Mutations in a minibinder against a Pseudomonas TIGR02444 family protein

The target is a TIGR02444 family protein from Pseudomonas.

Target sequence: MCLLLCGAWLEQRGVAYTFERVQALQLLARPWRTQVVEPLRQVRVQWRTMAQQDTQLASLRERVKTLEMEAERALLMRLETLAQAWPINEGVGQYGWLEGLATEAANLDHDALQRLRVVVANT

Starting binder sequence: NEEEEKEEKLKRLARKMIRMIEALTRLFKKQTRRRRRRARRRAAARSSSRAARRREAEDDAIDAALQRLIRAAMFELMELFIEFEDELEDLAD

All structures and effects described here are model predictions, and no binding has been measured.

The first variant carries p.Arg71His, p.Met78Leu and p.Asp90Gln in the binder's second helix, and computed binding is about unchanged. His71 trades a salt bridge to target Glu80 for a hydrogen bond, and Gln90 trades one to target Arg48 for packing. Leu78 keeps methionine's contacts, including target Leu5 and Leu76, and adds Met1. The starting design remains the current lead.

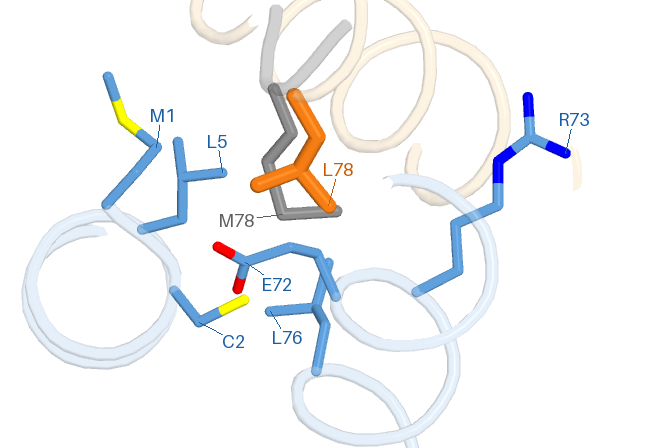
Binder p.Met78Leu, with the old side chain gray, the new one orange, and target Met1, Cys2, Leu5, Glu72, Arg73 and Leu76 blue. Only one of the repeated predictions is pictured each time, with dashes for its possible hydrogen bonds; the text goes by what most predictions agree on, which may be fewer bonds.

Combining p.Phe28Val in the first helix with p.Arg71His and p.Ile82Phe in the second sends computed binding sharply down. Val28 loses target Ala8, His71 again gives up the salt bridge, and Phe82 exchanges target Arg44 and Lys65 for Glu72. Binder Glu85 also loses its bridge to Arg44. The losses are too scattered to blame one mutation.

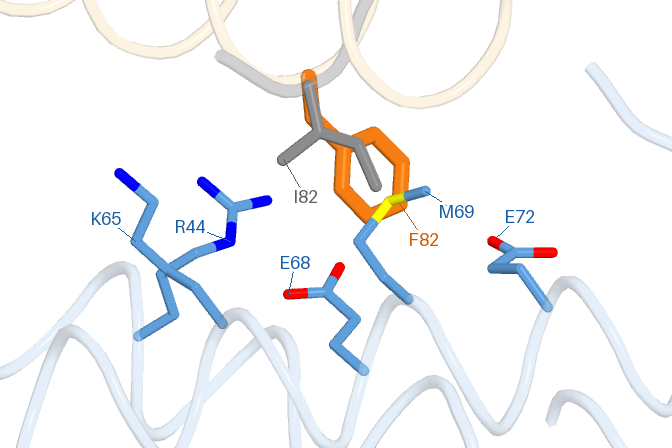
Binder p.Ile82Phe beside target Arg44, Lys65, Glu68, Met69 and Glu72.

A variant with p.Met78Leu, p.Phe81Asn and p.Asp93Gln outperforms the starting design in silico and becomes the current lead. Leu78 again adds target Met1. Nearby, Asn81 keeps Met1 but drops target Asp109 and Ala112, while Gln93, at the binder's tip, loses a salt bridge to target Arg48. These contacts, mostly losses, do not explain the gain.

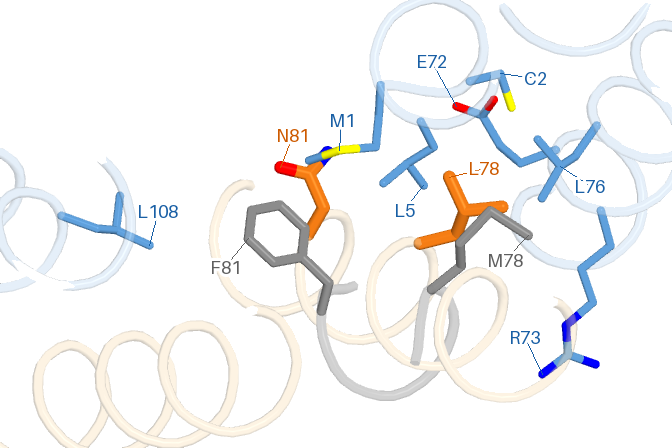
Binder p.Met78Leu and p.Phe81Asn among target Met1, Cys2, Leu5, Glu72, Arg73, Leu76 and Leu108.

With p.Leu10Val, p.Ile21Thr and p.Glu85Ile, computed binding holds level, and the current lead stays. In the first helix, Val10 loses a faint touch on target Leu116, and Thr21 leaves target Leu101 and Ala105. In the second, Ile85 forfeits bridges to target Arg41 and Arg44 but removes a negative charge near Glu68. That relief, and a new bridge from binder Glu89 to target Arg48, may offset the losses.

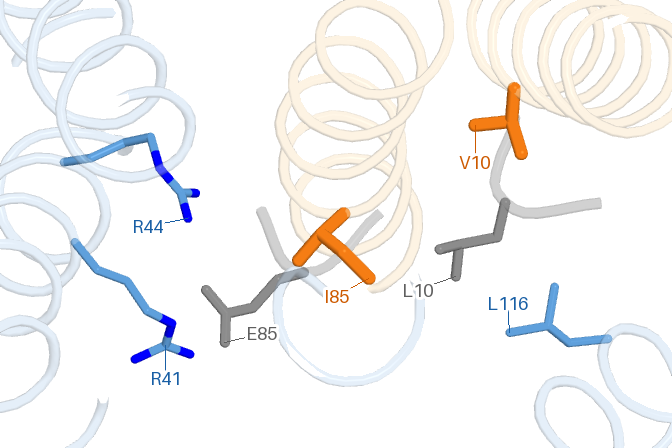
Binder p.Glu85Ile and p.Leu10Val with target Arg41, Arg44 and Leu116.

The set p.Gln31Phe, p.Glu79Ser and p.Asp86Pro underperforms badly in silico, and the binder shifts on the target. First-helix Phe31 loses glutamine's hydrogen bond to target Gln12, and Ser79 offers target Arg73 a hydrogen bond in place of a salt bridge. Pro86 abandons bridges to target Arg44, Arg61 and Lys65. It is a likely culprit, since proline both removes the charge and tends to disrupt a helix.

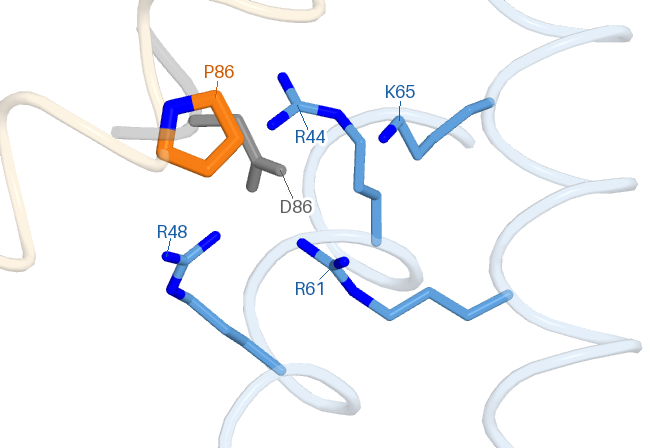
Binder p.Asp86Pro facing target Arg44, Arg48, Arg61 and Lys65.

Introducing p.Phe28Met, p.Arg42Ile and p.Ile82Thr makes little difference to computed binding, so none is kept. Met28 holds target Ala8 and Trp9 but releases Gln12 and Leu98. Thr82 keeps target Met69 and swaps Glu68 for Lys65, while first-helix position 42 has no stable contact either way. Neither an aromatic ring at 28 nor a large side chain at 82 appears essential.

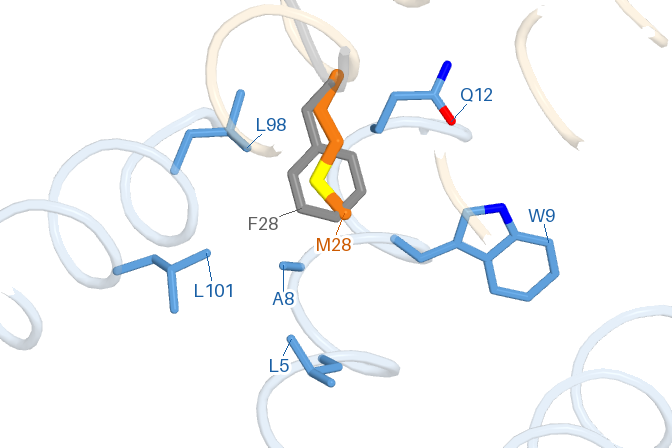
Binder p.Phe28Met near target Leu5, Ala8, Trp9, Gln12, Leu98 and Leu101.

Computed binding goes down with p.Arg15His, p.Leu24Gln and p.Arg71Lys. In the first helix, position 15 stays clear of the target, and Gln24 loses leucine's light touch on target Leu5 and Leu101. Lys71 preserves the bridge to target Glu80 but loses Met77. The binder shifts, parting its Leu78 from target Leu76 and its Glu79 from Arg73. A polar group at 24, next to target leucines, may be unsettling the fit.

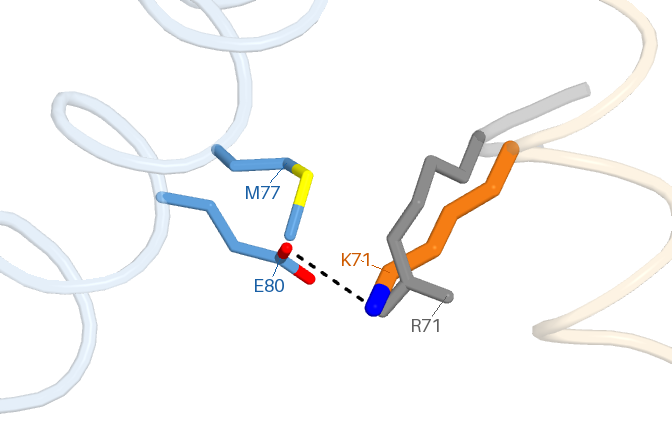
Binder p.Arg71Lys with target Met77 and Glu80.

The variant bearing p.Phe28Lys, p.Phe75Trp and p.Glu89Ser falls far below the current lead in silico, again with the binder displaced. Lys28 leaves target Ala8, Trp9 and Gln12 and only grazes Leu98. In the second helix, Trp75 keeps target Arg73 but loses Leu76 and Met77, and Ser89 rests against target Arg48. A charge on the largely nonpolar patch that position 28 faces is a plausible cause, though tryptophan's bulk may contribute.

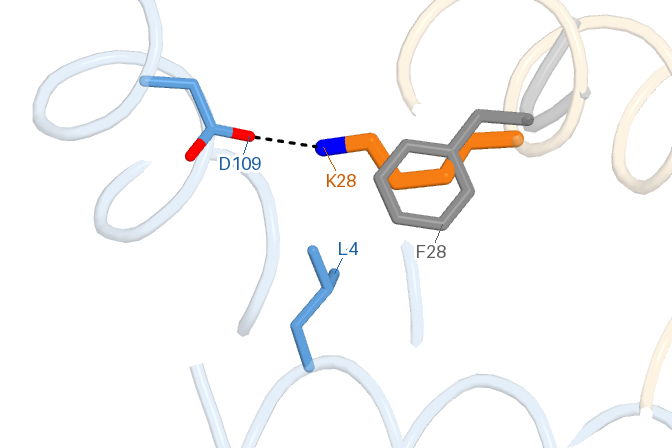
Binder p.Phe28Lys, with the old binder overlaid on the new pose, and target Leu4 and Asp109.

With p.Glu3Ala, p.Phe28Val and p.Phe75Glu, computed binding goes up, and this variant becomes the current lead. Ala3, like the glutamate before it, makes no lasting contact. Val28 keeps target Ala8, Gln12 and Leu98 and exchanges Trp9 for Glu11. Glu75 gives up target Leu76 and Met77 but bridges to Arg73. Binder Met17, Leu24 and Lys29 gain target Leu108, Ala8 and Tyr95, respectively, while binder Leu78 loses Met1, Cys2 and Leu76. The smaller valine may let the first helix settle closer, but its earlier appearance in a much poorer variant suggests that context matters.

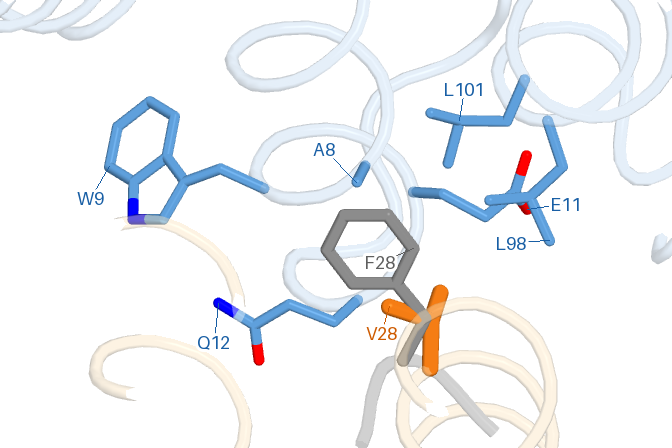
Binder p.Phe28Val among target Ala8, Trp9, Glu11, Gln12, Leu98 and Leu101.

Adding p.Glu7Ala, p.Glu79Ile and p.Ile82Phe yields a variant that outperforms in silico and takes over as the current lead. First-helix Ala7 packs against target Leu116, where glutamate made no stable contact. Ile79 only brushes target Met69 and Arg73. Phe82 keeps target Lys65, Glu68 and Met69 and reaches Arg44, plausibly lying along their hydrocarbon stems. Binder Ile70 and Arg71 gain target Trp9, and binder Glu85 no longer sits close to Glu68. Since Phe82 also featured in an earlier steep drop, the credit belongs to the combination.

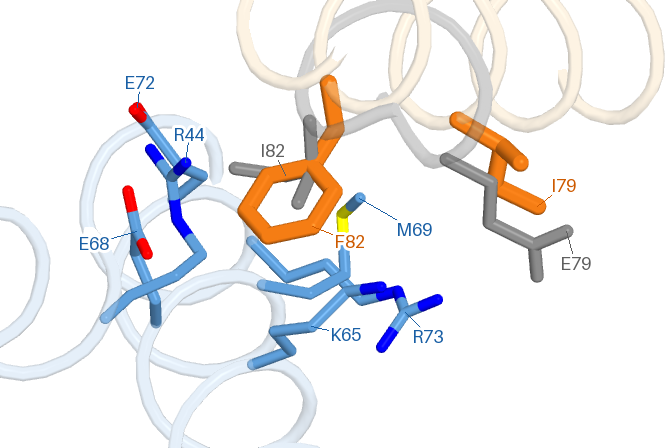
Binder p.Ile82Phe and p.Glu79Ile against target Arg44, Lys65, Glu68, Met69, Glu72 and Arg73.

Computed binding drops steeply with p.Arg71His, p.Glu85Arg and p.Asp90Gln. His71 loses the bridge to target Glu80 and scarcely reaches Trp9, while Gln90 packs against target Arg48 as aspartate did. Arg85 bridges to target Glu68 and Glu72 but brings positive charge close to Arg41 and Arg44. Repulsion there may outweigh the new bridges, especially as the other two mutations were tolerated in the first variant.

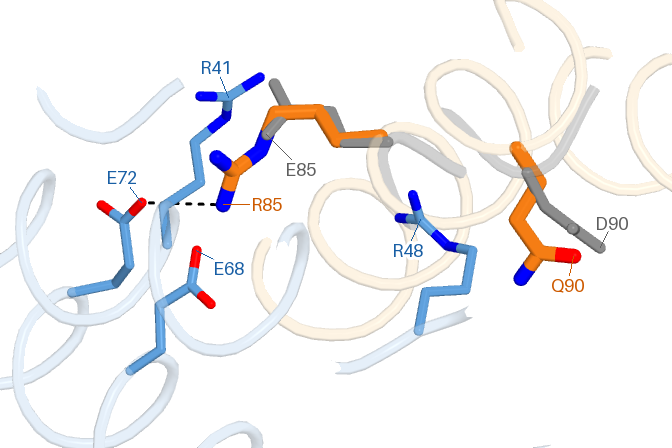
Binder p.Glu85Arg and p.Asp90Gln near target Arg41, Arg48, Glu68 and Glu72.

A variant with p.Asn1Asp, p.Gln31Val and p.Asp90Gln underperforms in silico. The binder's first residue stays off the target, Val31 still meets target Gln12, and Gln90 still meets Arg48. The first helix gains target Leu116, Val119 and Thr123 but loses Ala105 and Leu108. The mutated residues' own contacts do not account for the decline, although a lost negative charge beside Arg48 could matter.

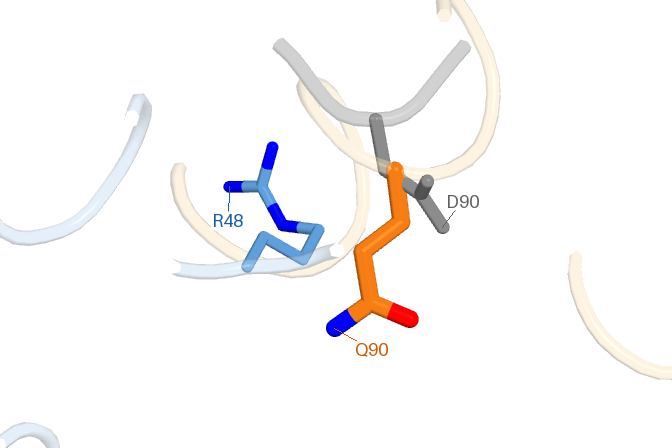
Binder p.Asp90Gln beside target Arg48.

Together, p.Met20Leu, p.Arg71His and p.Glu85Arg bring computed binding far down. First-helix position 20 has no stable contact before or after. His71 loses target Trp9 and merely grazes Glu80, and Arg85 bridges to target Glu72 while again crowding Arg41 and Arg44. Both steep falls with Arg85 include His71, so charge repulsion cannot be separated from the loss of Arg71.

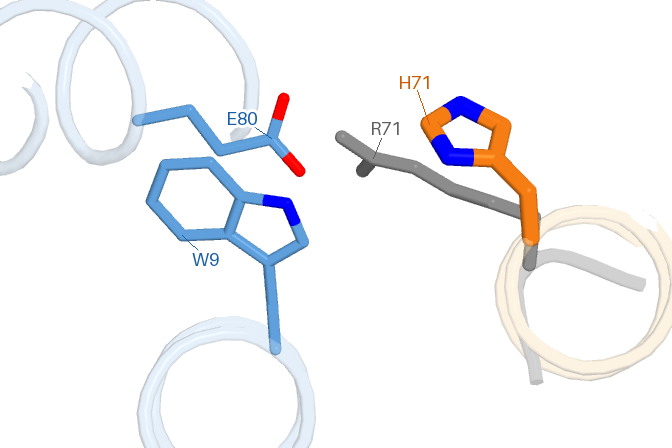
Binder p.Arg71His with target Trp9 and Glu80.

The second-helix mutations p.Ile70Asp, p.Arg71Gln and p.Asp86Asn underperform by a wide margin in silico, and the binder can no longer be placed reliably. In the current lead, Ile70 packs against target Trp9 and Gln12, Arg71 engages Trp9 and Glu80, and Asp86 bridges to Arg44, Arg48, Arg61 and Lys65. The mutations put a charge at a nonpolar contact and neutralize both salt-bridging residues, probably weakening both ends of the helix's grip at once.

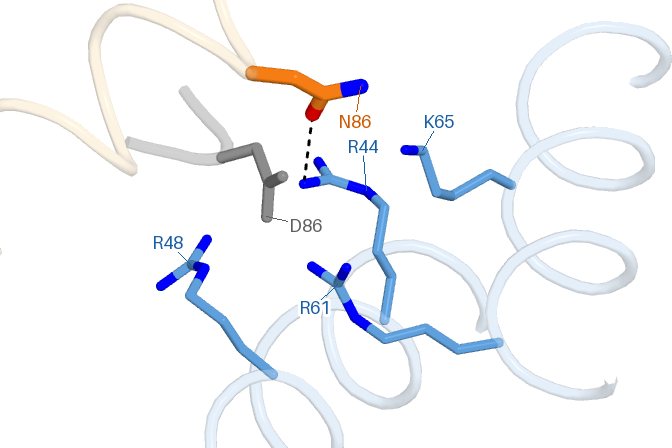
Binder p.Asp86Asn with target Arg44, Arg48, Arg61 and Lys65.

Computed binding stays much the same with p.Lys11Phe, p.Ile21Leu and p.Phe82Gln, which are not carried forward. In the first helix, Phe11 packs against target Ala112 and Leu113, which lysine hardly reached, and Leu21 keeps Leu101, Glu104 and Ala105. Gln82 loses target Arg44 but retains Met69 and hydrogen-bonds to Glu68 and the Lys65 backbone. This mixed surface seems to accept polar bonding as well as packing.

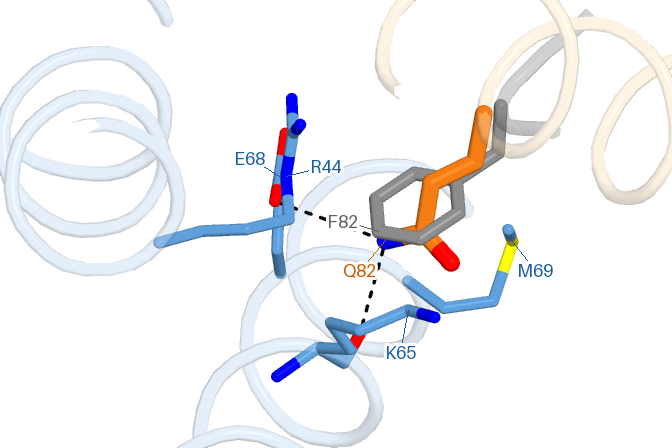
Binder p.Phe82Gln with target Arg44, Lys65, Glu68 and Met69.

The first-helix mutations p.Ala7Tyr, p.Ala14Ile and p.Thr25Arg lower computed binding. Tyr7 keeps target Leu116, Ile14 moves from Leu108 to Ala112 and Leu116, and Arg25 packs against Leu101 and Ala102, where threonine only skimmed the surface. Meanwhile binder Ile18, Arg35 and Ile70 lose target Ala105, Gly14 and Trp9, respectively. The larger side chains may prop the helix away from its established contacts.

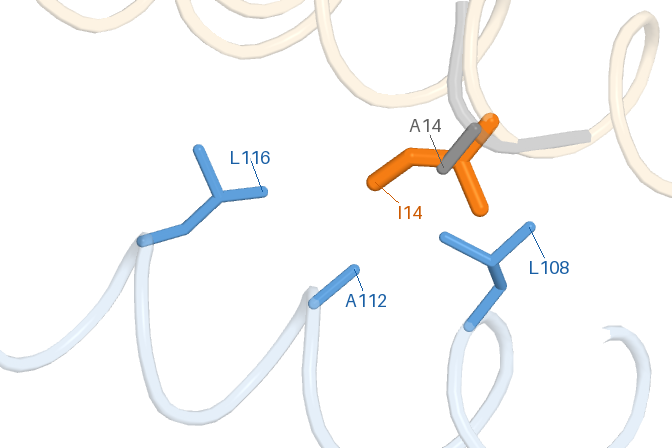
Binder p.Ala14Ile near target Leu108, Ala112 and Leu116.

The best design overall carries p.Glu3Ala, p.Glu7Ala, p.Phe28Val, p.Phe75Glu, p.Met78Leu, p.Glu79Ile, p.Phe81Asn, p.Ile82Phe and p.Asp93Gln. It far outperforms the starting design in silico, and its interface is predicted with confidence.

Final binder sequence: NEAEEKAEKLKRLARKMIRMIEALTRLVKKQTRRRRRRARRRAAARSSSRAARRREAEDDAIDAALQRLIRAAMEELLILNFEFEDELEDLAQ

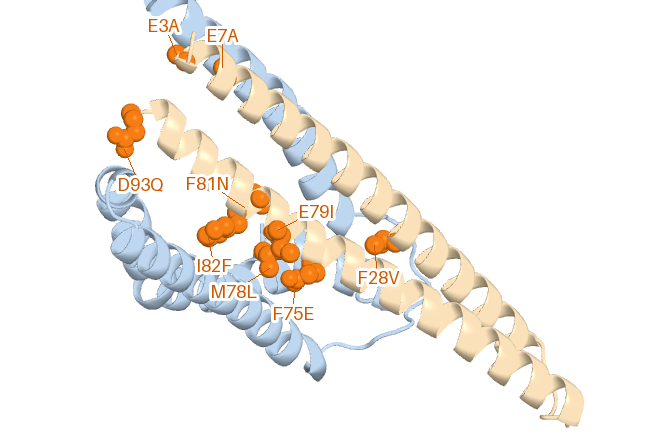
The whole final complex, with the target pale blue, the binder pale orange, and side chains that differ from the start as orange spheres.

The predictions favor a binder that lays two helices across this target's nonpolar patches and matches the charges around them, although every preference is inferred from mutations made in groups. Along the first helix, they favor alanine at binder positions 7 and 14 and aliphatic side chains at 17, 18, 21 and 24, facing target Ala8, Leu101, Ala105, Leu108 and Leu116. Position 28 suits an uncharged, nonpolar residue, valine in the best design. On the second helix, Ile70, Met74 and Leu78 supply nonpolar packing around target Leu5 and Trp9, while position 82 accepts aromatic or neutral polar side chains against target Met69.

The favored charges are binder Arg71 opposite target Glu80, Glu75 opposite Arg73, and Asp86 and Glu89 at the basic cluster of target Arg41, Arg44, Arg48, Arg61 and Lys65. The predictions argue against replacing Asp86 with proline or asparagine, placing arginine at 85, putting a charge at 28 or 70, or enlarging positions 7, 14 and 25 together. Replacing Arg71 is tolerated at best and usually accompanies a fall in computed binding.